Side-chain swaps in a minibinder against catechol 2,3-dioxygenase

Our starting design is a three-helix minibinder of 67 residues, modelled against catechol 2,3-dioxygenase. Every structure here is computed, and every verdict reflects a prediction about the interface rather than a measured affinity.

Target: MITGGNATIFVANMDASLKFYSEVLGLKVSSHYGDHWATVEAGSFTIGLHPTSEKHPAPGTPGSIMIGLGIDESIDAAAARLKSLGVKDVGEVQRDQGGSFVHFSDLDGNELYLWESAKWS

Starting binder: SPEEEREAIEQARRDFQALLNLARLDKDKEYVVDVALDVAAANVEANPVLAEVAAEYSRFFEEVRNR

Modelled complex:
């Protein structure tokens, strides 16, 4: 079952973007590492800001926002369910010590991923 | 305080995991990994209690780069 979500957004200018999300929208800054990474919180939803590069989609264009959805079931069960419900672009499950994830697309080709974090103590 | 240390570790984990997920999917893996390693180093510099989680995620970042 999907239990939460986040977004990662490519930005052209970290300080300007962070000012918009924190001051114009009033979101709480939860982390900020210069122009490398920042996060803001909208309740239980986290927006991560990442600097863009020449290889990335231009900020504000298709592909410049990536949505991740957290799950409380095994990644294999979630991926199988997406396939059984007709999602045609379900990728291969990828695993490492940090967790497991699978990417997929919605009906319009927008990319998303599901992730299951590893246990930490 | 132990509570503040726990919260800092949890925040660092969320940040590192978001960067790791991005690196797994991104076309510019080397750039995303370079940014992630800089974030990890900045975490340790700001708060040494984060050294263990930063080291663990740095191994994950390097693994993604080498795929």
């Amino acid at each position: 079952m999907i239990t939460g979500g986040n977004a990662t957004i490519f930005v052209a200018n970290m300080d300007a973007s962070l000012k918009f999300y924190s001051e114009v929208l009033g979101l709480k800054v939860s982390s900020h590492y210069g122009d490398h990474w920042a996060t803001v919180e909208a309740g239980s939803f986290t927006i991560g800001l990442h600097p863009t590069s020449e290889k990335h989609p231009a900020p504000g264009t298709p592909g410049s926002i990536m949505i991740g959805l957290g799950i409380d079931e095994s990644i294999d069960a979630a991926a199988a369910r997406l396939k059984s419900l007709g999602v045609k672009d379900v990728g291969e499950v990828q695993r490492d010590q940090g967790g497991s994830f699978v990417h997929f697309s919605d009906l319009d080709g927008n990319e998303l991923y599901l992730w299951e974090s590893a246990k930490w103590s | 305080s132990p509570e503040e240390e726990r919260e800092a570790i949890e925040q660092a984990r969320r940040d590192f995991q978001a960067l790791l997920n991005l690196a797994r999917l991104d076309k510019d893996k080397e750039y995303v990994v370079d940014v992630a390693l800089d974030v990890a180093a900045a975490n340790v510099e700001a708060n040494p209690v984060l050294a263990e989680v930063a080291a663990e995620y740095s191994r994950f970042f390097e693994e993604v780069r080498n795929r």

The binder's first helix lies across the target's strands, meeting Trp37, Phe101 and Tyr113 there. The second runs past target Tyr33, His36 and His50, and the third reaches target Gln97 and Trp120. Each mutant is built on, and compared with, the best design so far, called the template. Swaps always name binder residues.

What happens with L19M+Y57P, given that binder Leu19 rests on target Trp37 and binder Tyr57 grazes target Gly98 and Trp120?

Result: Predicted affinity decreases, and no reliable pose emerges. Proline probably disrupts helix 3, though either swap could be responsible.

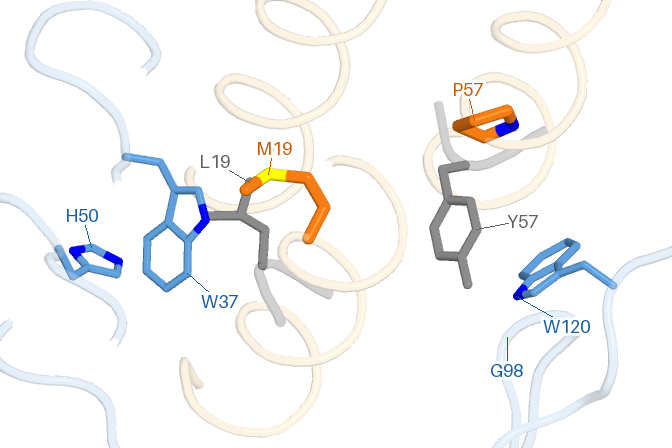
L19M+Y57P near target Trp37 and Trp120, with old side chains gray, new ones orange and target residues blue. Each close-up shows one of several predicted models, with close polar atoms joined by dashes; the text counts only contacts that most of the models share.

In helix 1, Gln17 lies against target Gly98 and Trp115, while Leu20 brushes target Asp96. How does Q17H+L20F fare?

Result: The predicted effect is negative, and the binder's placement becomes uncertain. The rigid rings may fit poorly here.

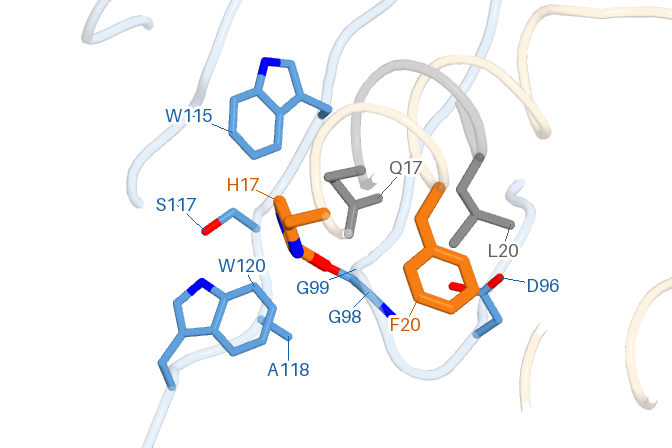
Q17H+L20F beside target Asp96, Gly98 and Trp115.

What about D38P+F60W, where Asp38 in helix 2 touches target His36 and Phe60 in helix 3 touches target Gln97?

Result: The pair is predicted to be neutral, and the template stays. Binder Pro38 makes no lasting contact, while Trp60 reaches target Gln97, Gly98 and Ala118. Gains and losses may cancel.

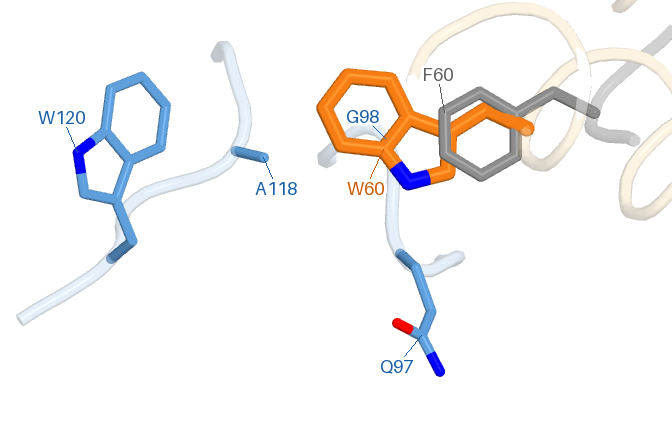
F60W with target Gln97, Gly98 and Ala118.

Asp15 in helix 1 hydrogen-bonds to target Ser31 and Trp37. What follows from D15R+F60N, which also replaces the ring beside target Gln97?

Result: This is a poorer predicted binder, without a dependable pose. Arginine may be ill suited to aspartate's bonding partners, but the lost ring could also matter.

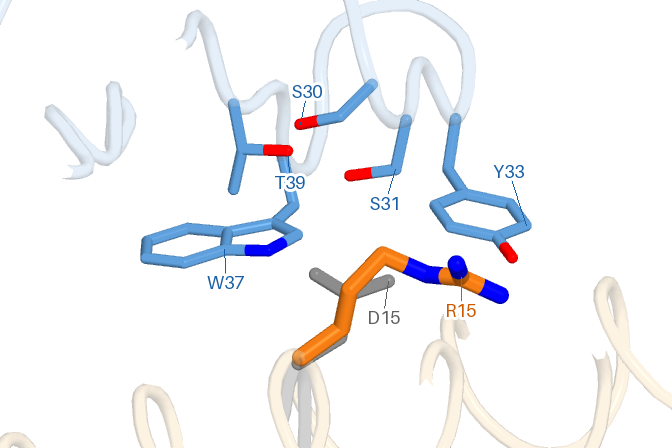
D15R, laid onto the template's pose, near target Ser31 and Trp37.

Does Y57F, removing a hydroxyl from the helix 3 ring that skims target Gly98 and Trp120, make a difference?

Result: Predicted affinity is essentially unchanged, and the swap is not kept. Binder Phe57 rests on target Trp120, suggesting that the hydroxyl is dispensable.

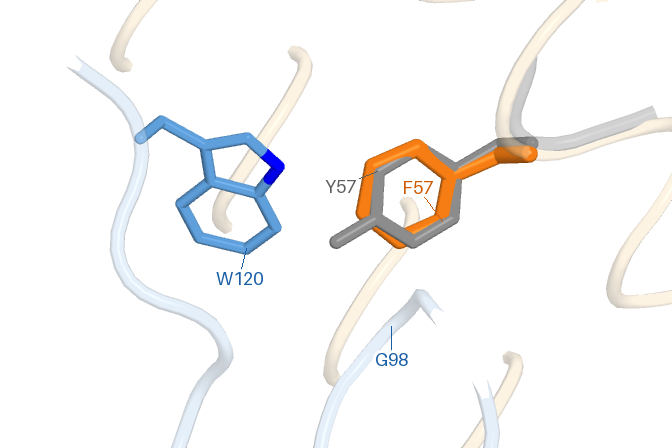
Y57F beside target Gly98 and Trp120.

Leu25, at the end of helix 1, nestles among target Met66, Phe101, His103 and Tyr113. What does L25K do?

Result: It is predicted to be deleterious, leaving no convincing pose. Burying a charge in this largely hydrophobic patch is probably costly.

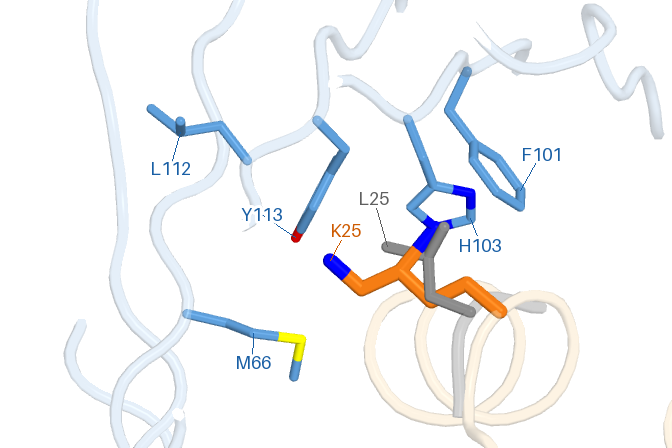
L25K among target Met66, Phe101, His103 and Tyr113.

Glu56 in helix 3 lies against target Trp120. What if E56R reverses its charge?

Result: Predicted affinity increases greatly, and this mutant becomes the template. Binder Arg56 still touches target Trp120, plausibly because a positive side chain suits an aromatic face, a cation–pi interaction. Elsewhere, hydrogen bonds appear from binder Asp15 to target Tyr33 and from the backbone of binder Arg24 to target Gln94, while that from binder Asp26 to target His56 is among the contacts lost.

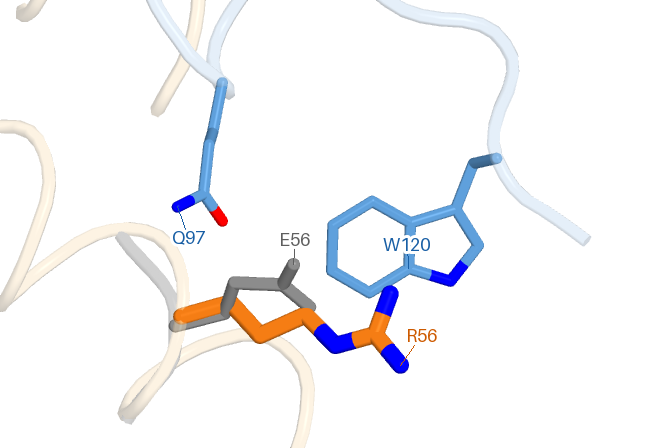
E56R with target Gln97 and Trp120.

Binder Asp26, in the loop after helix 1, now has no consistent partner. What would you expect of D26S?

Result: The predicted effect is neutral, so the template stands. Binder Ser26 hydrogen-bonds to target His56, but binder Leu25 loses target Tyr113, perhaps offsetting the gain.

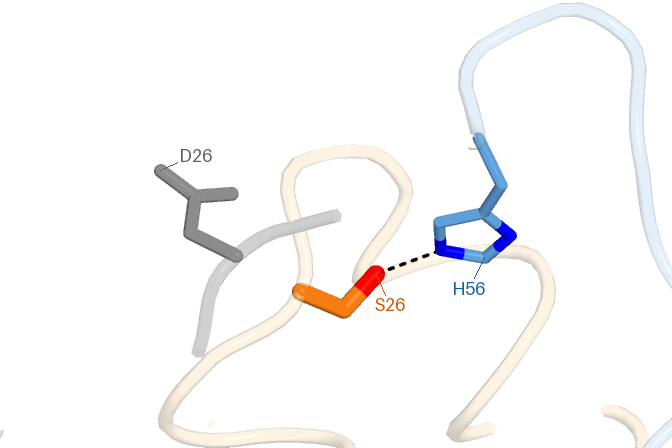
D26S beside target His56.

In helix 1, Ala18 touches target Trp37, and Leu25 meets target Met66, Phe101 and Tyr113. How does A18M+L25V, enlarging one and shrinking the other, compare?

Result: Predicted affinity decreases. Binder Met18 adds target Asn6 and Thr46, while Val25 trades target Tyr113 for His103. Short, branched valine may fill the patch poorly, although this mutant cannot separate the swaps.

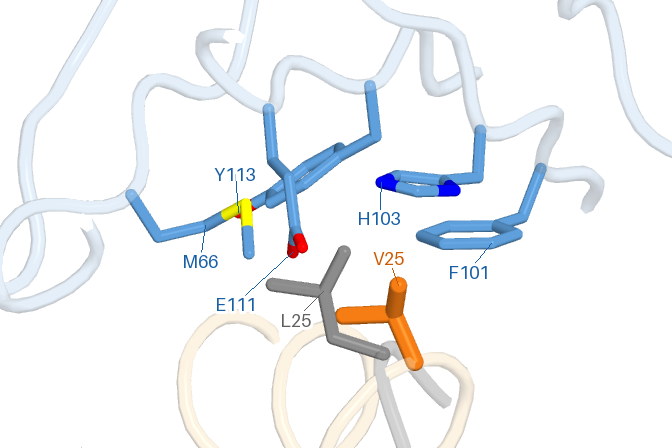
L25V with target Met66, Phe101, His103 and Tyr113.

What about L25M+Y31Q, changing that same leucine and the helix 2 tyrosine that lies along target His50, Pro51, Ser53 and His56?

Result: The predicted effect is strongly negative. Binder Met25 keeps leucine's partners and adds target His103, whereas Gln31 makes no sustained contact. Losing the broad ring is the likelier cause, though it is not tested alone.

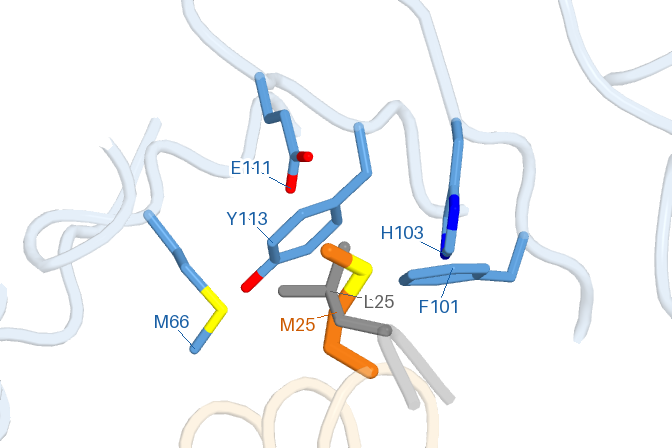
L25M amid target Met66, Phe101, His103 and Tyr113.

Arg13 in helix 1 leans on target Trp120. What happens when R13F+L25F puts rings both there and against the target's Met66 patch?

Result: The mutant is a poorer predicted binder. Its Phe13 keeps target Trp120, and its Phe25 gains target His103 and Glu111 but loses Tyr113. Crowding in the patch, or losing a cation beside tryptophan, could explain this.

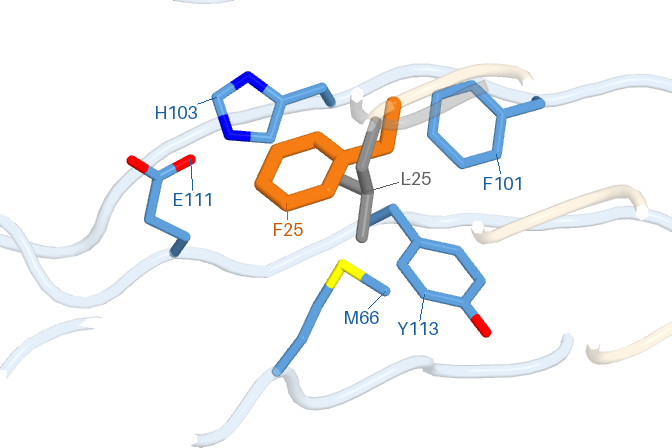
L25F near target Met66, Phe101, Glu111 and Tyr113.

In this template, binder Tyr57 sits against target Trp120. How does Y57R fare?

Result: Predicted affinity decreases sharply, with no trustworthy pose. Since phenylalanine is tolerated, this position seems to need an aromatic ring, possibly to support the binder's own fold.

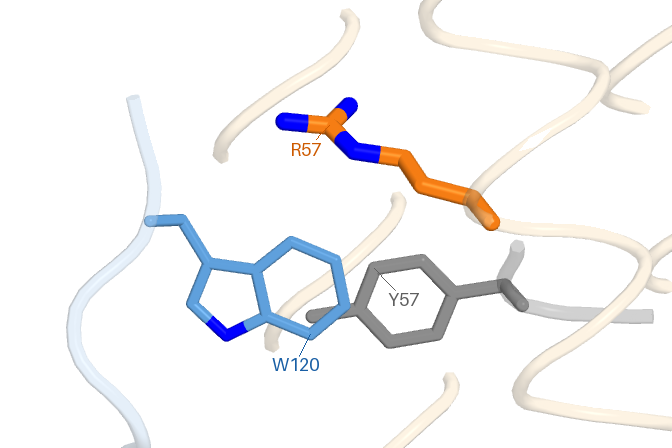
Y57R beside target Trp120.

Binder Asp15 currently hydrogen-bonds to target Ser31, Tyr33 and Trp37. What does D15F bring?

Result: It is predicted to be highly deleterious. The binder shifts, and its Phe15 lies against target Ser30, Ser31 and Thr39. Phenylalanine cannot make aspartate's hydrogen bonds, which probably hold helix 1 in place.

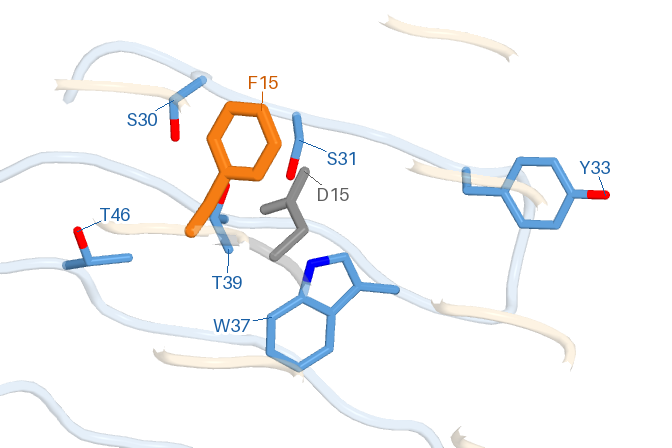
D15F with target Ser30, Ser31, Tyr33, Trp37 and Thr39.

Ala42 in helix 2 just reaches target Tyr33, while the binder's terminal Arg67 hydrogen-bonds to target Gln94 and forms a salt bridge with target Asp96. What follows from A42K+R67S?

Result: This is a much poorer predicted binder. Its Lys42 only grazes target Tyr33 and His36, and its Ser67 has no stable partner. The lost charge pairing may be responsible, but lysine could contribute.

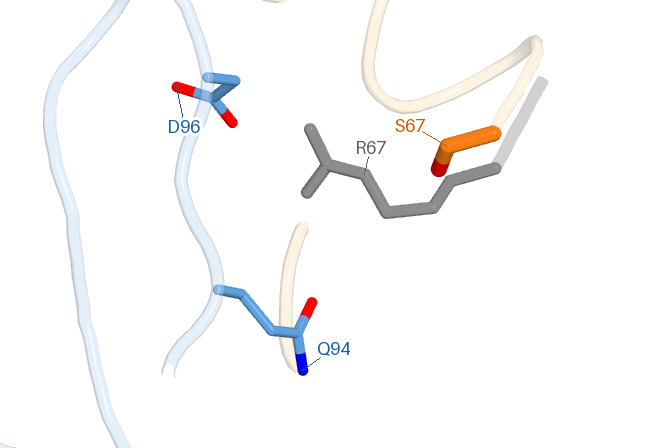
R67S near target Gln94 and Asp96.

Binder Ala18 touches target Trp37, and Asn43 in helix 2 hydrogen-bonds to target Tyr33. What would you expect of A18M+N43A?

Result: The pair is predicted to be beneficial and joins E56R in the template. Binder Met18 spans target Asn6, Trp37 and Thr46, while Ala43 touches target Tyr33 without the hydrogen bond. Methionine plausibly fills spare room over the strands, which would implicate valine in A18M+L25V, but neither swap is isolated.

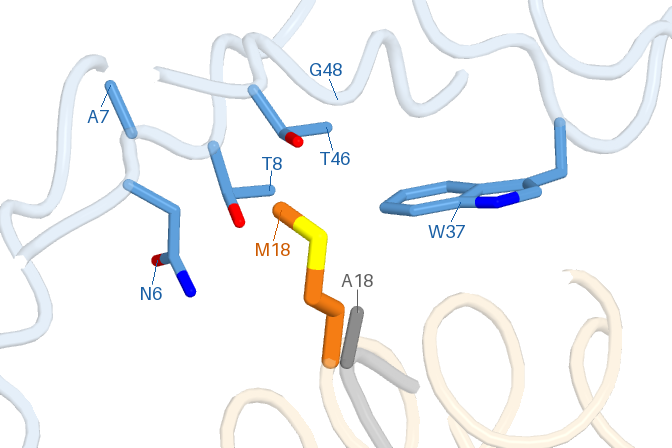
A18M among target Asn6, Trp37 and Thr46.

With binder Asp26 still lacking a regular partner, how does D26S behave on this template?

Result: It is again predicted to be neutral and is not kept. Binder Ser26 hydrogen-bonds to target His56, apparently for little net benefit.

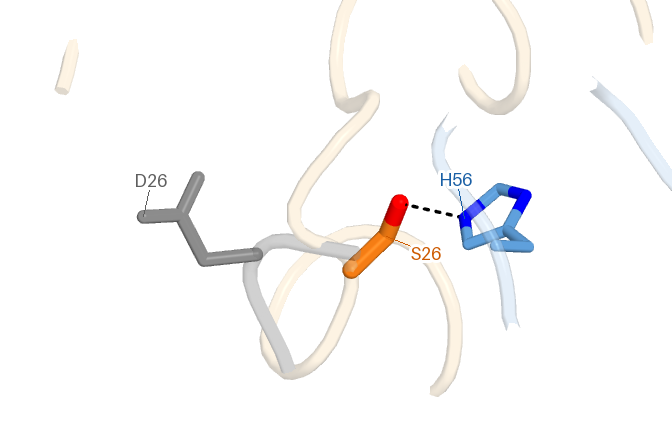
D26S next to target His56.

Binder Phe60 covers target Gln97 and Gly98, and binder Arg67 engages target Gln94 and Asp96. What does F60Q+R67L do?

Result: The predicted effect is negative. Binder Gln60 only brushes target Asp96 and Gln97, and Leu67 holds no lasting contact. Either swap may loosen the modelled grip on this target loop.

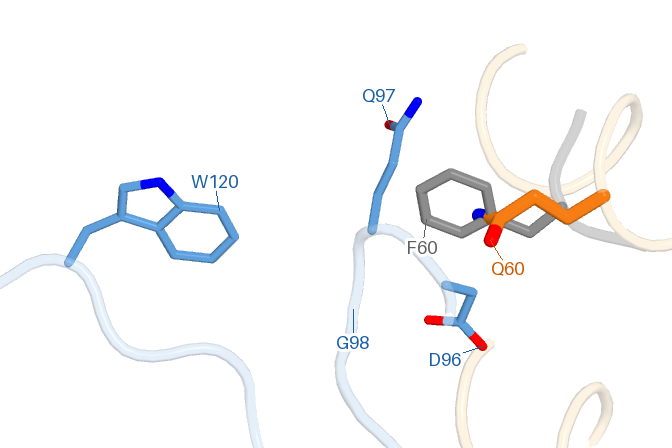
F60Q with target Asp96, Gln97 and Gly98.

The best design overall carries A18M+N43A+E56R and is a far better predicted binder than the start, with a confidently modelled interface.

Final binder: SPEEEREAIEQARRDFQMLLNLARLDKDKEYVVDVALDVAAAAVEANPVLAEVAARYSRFFEEVRNR

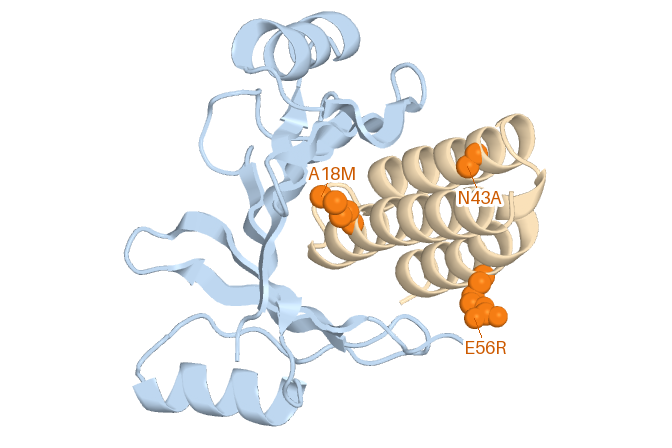
The final complex, with the target pale blue, the binder pale orange and the A18M+N43A+E56R side chains as orange spheres.

What, then, does this target want? Along helix 1, the predictions favor a hydrogen-bonding Asp15 facing target Ser31 and Trp37, and a hydrophobic Leu25 in the target's Met66 and Phe101 patch. They favor binder Met18 over the target's strands, in combination with a small Ala43. Beside target Trp120, they favor a positive Arg56, the clearest single gain, and an aromatic ring at binder position 57. Paired swaps suggest, less firmly, keeping binder Tyr31 against target His50, Phe60 against target Gln97, and Arg67 paired with target Asp96.

The predictions disfavor a positive charge at binder position 25 or 57, bulky replacements for binder Asp15 and, more tentatively, proline within helix 3. An extra hydrogen bond, such as the one binder Ser26 makes, does not by itself raise predicted affinity.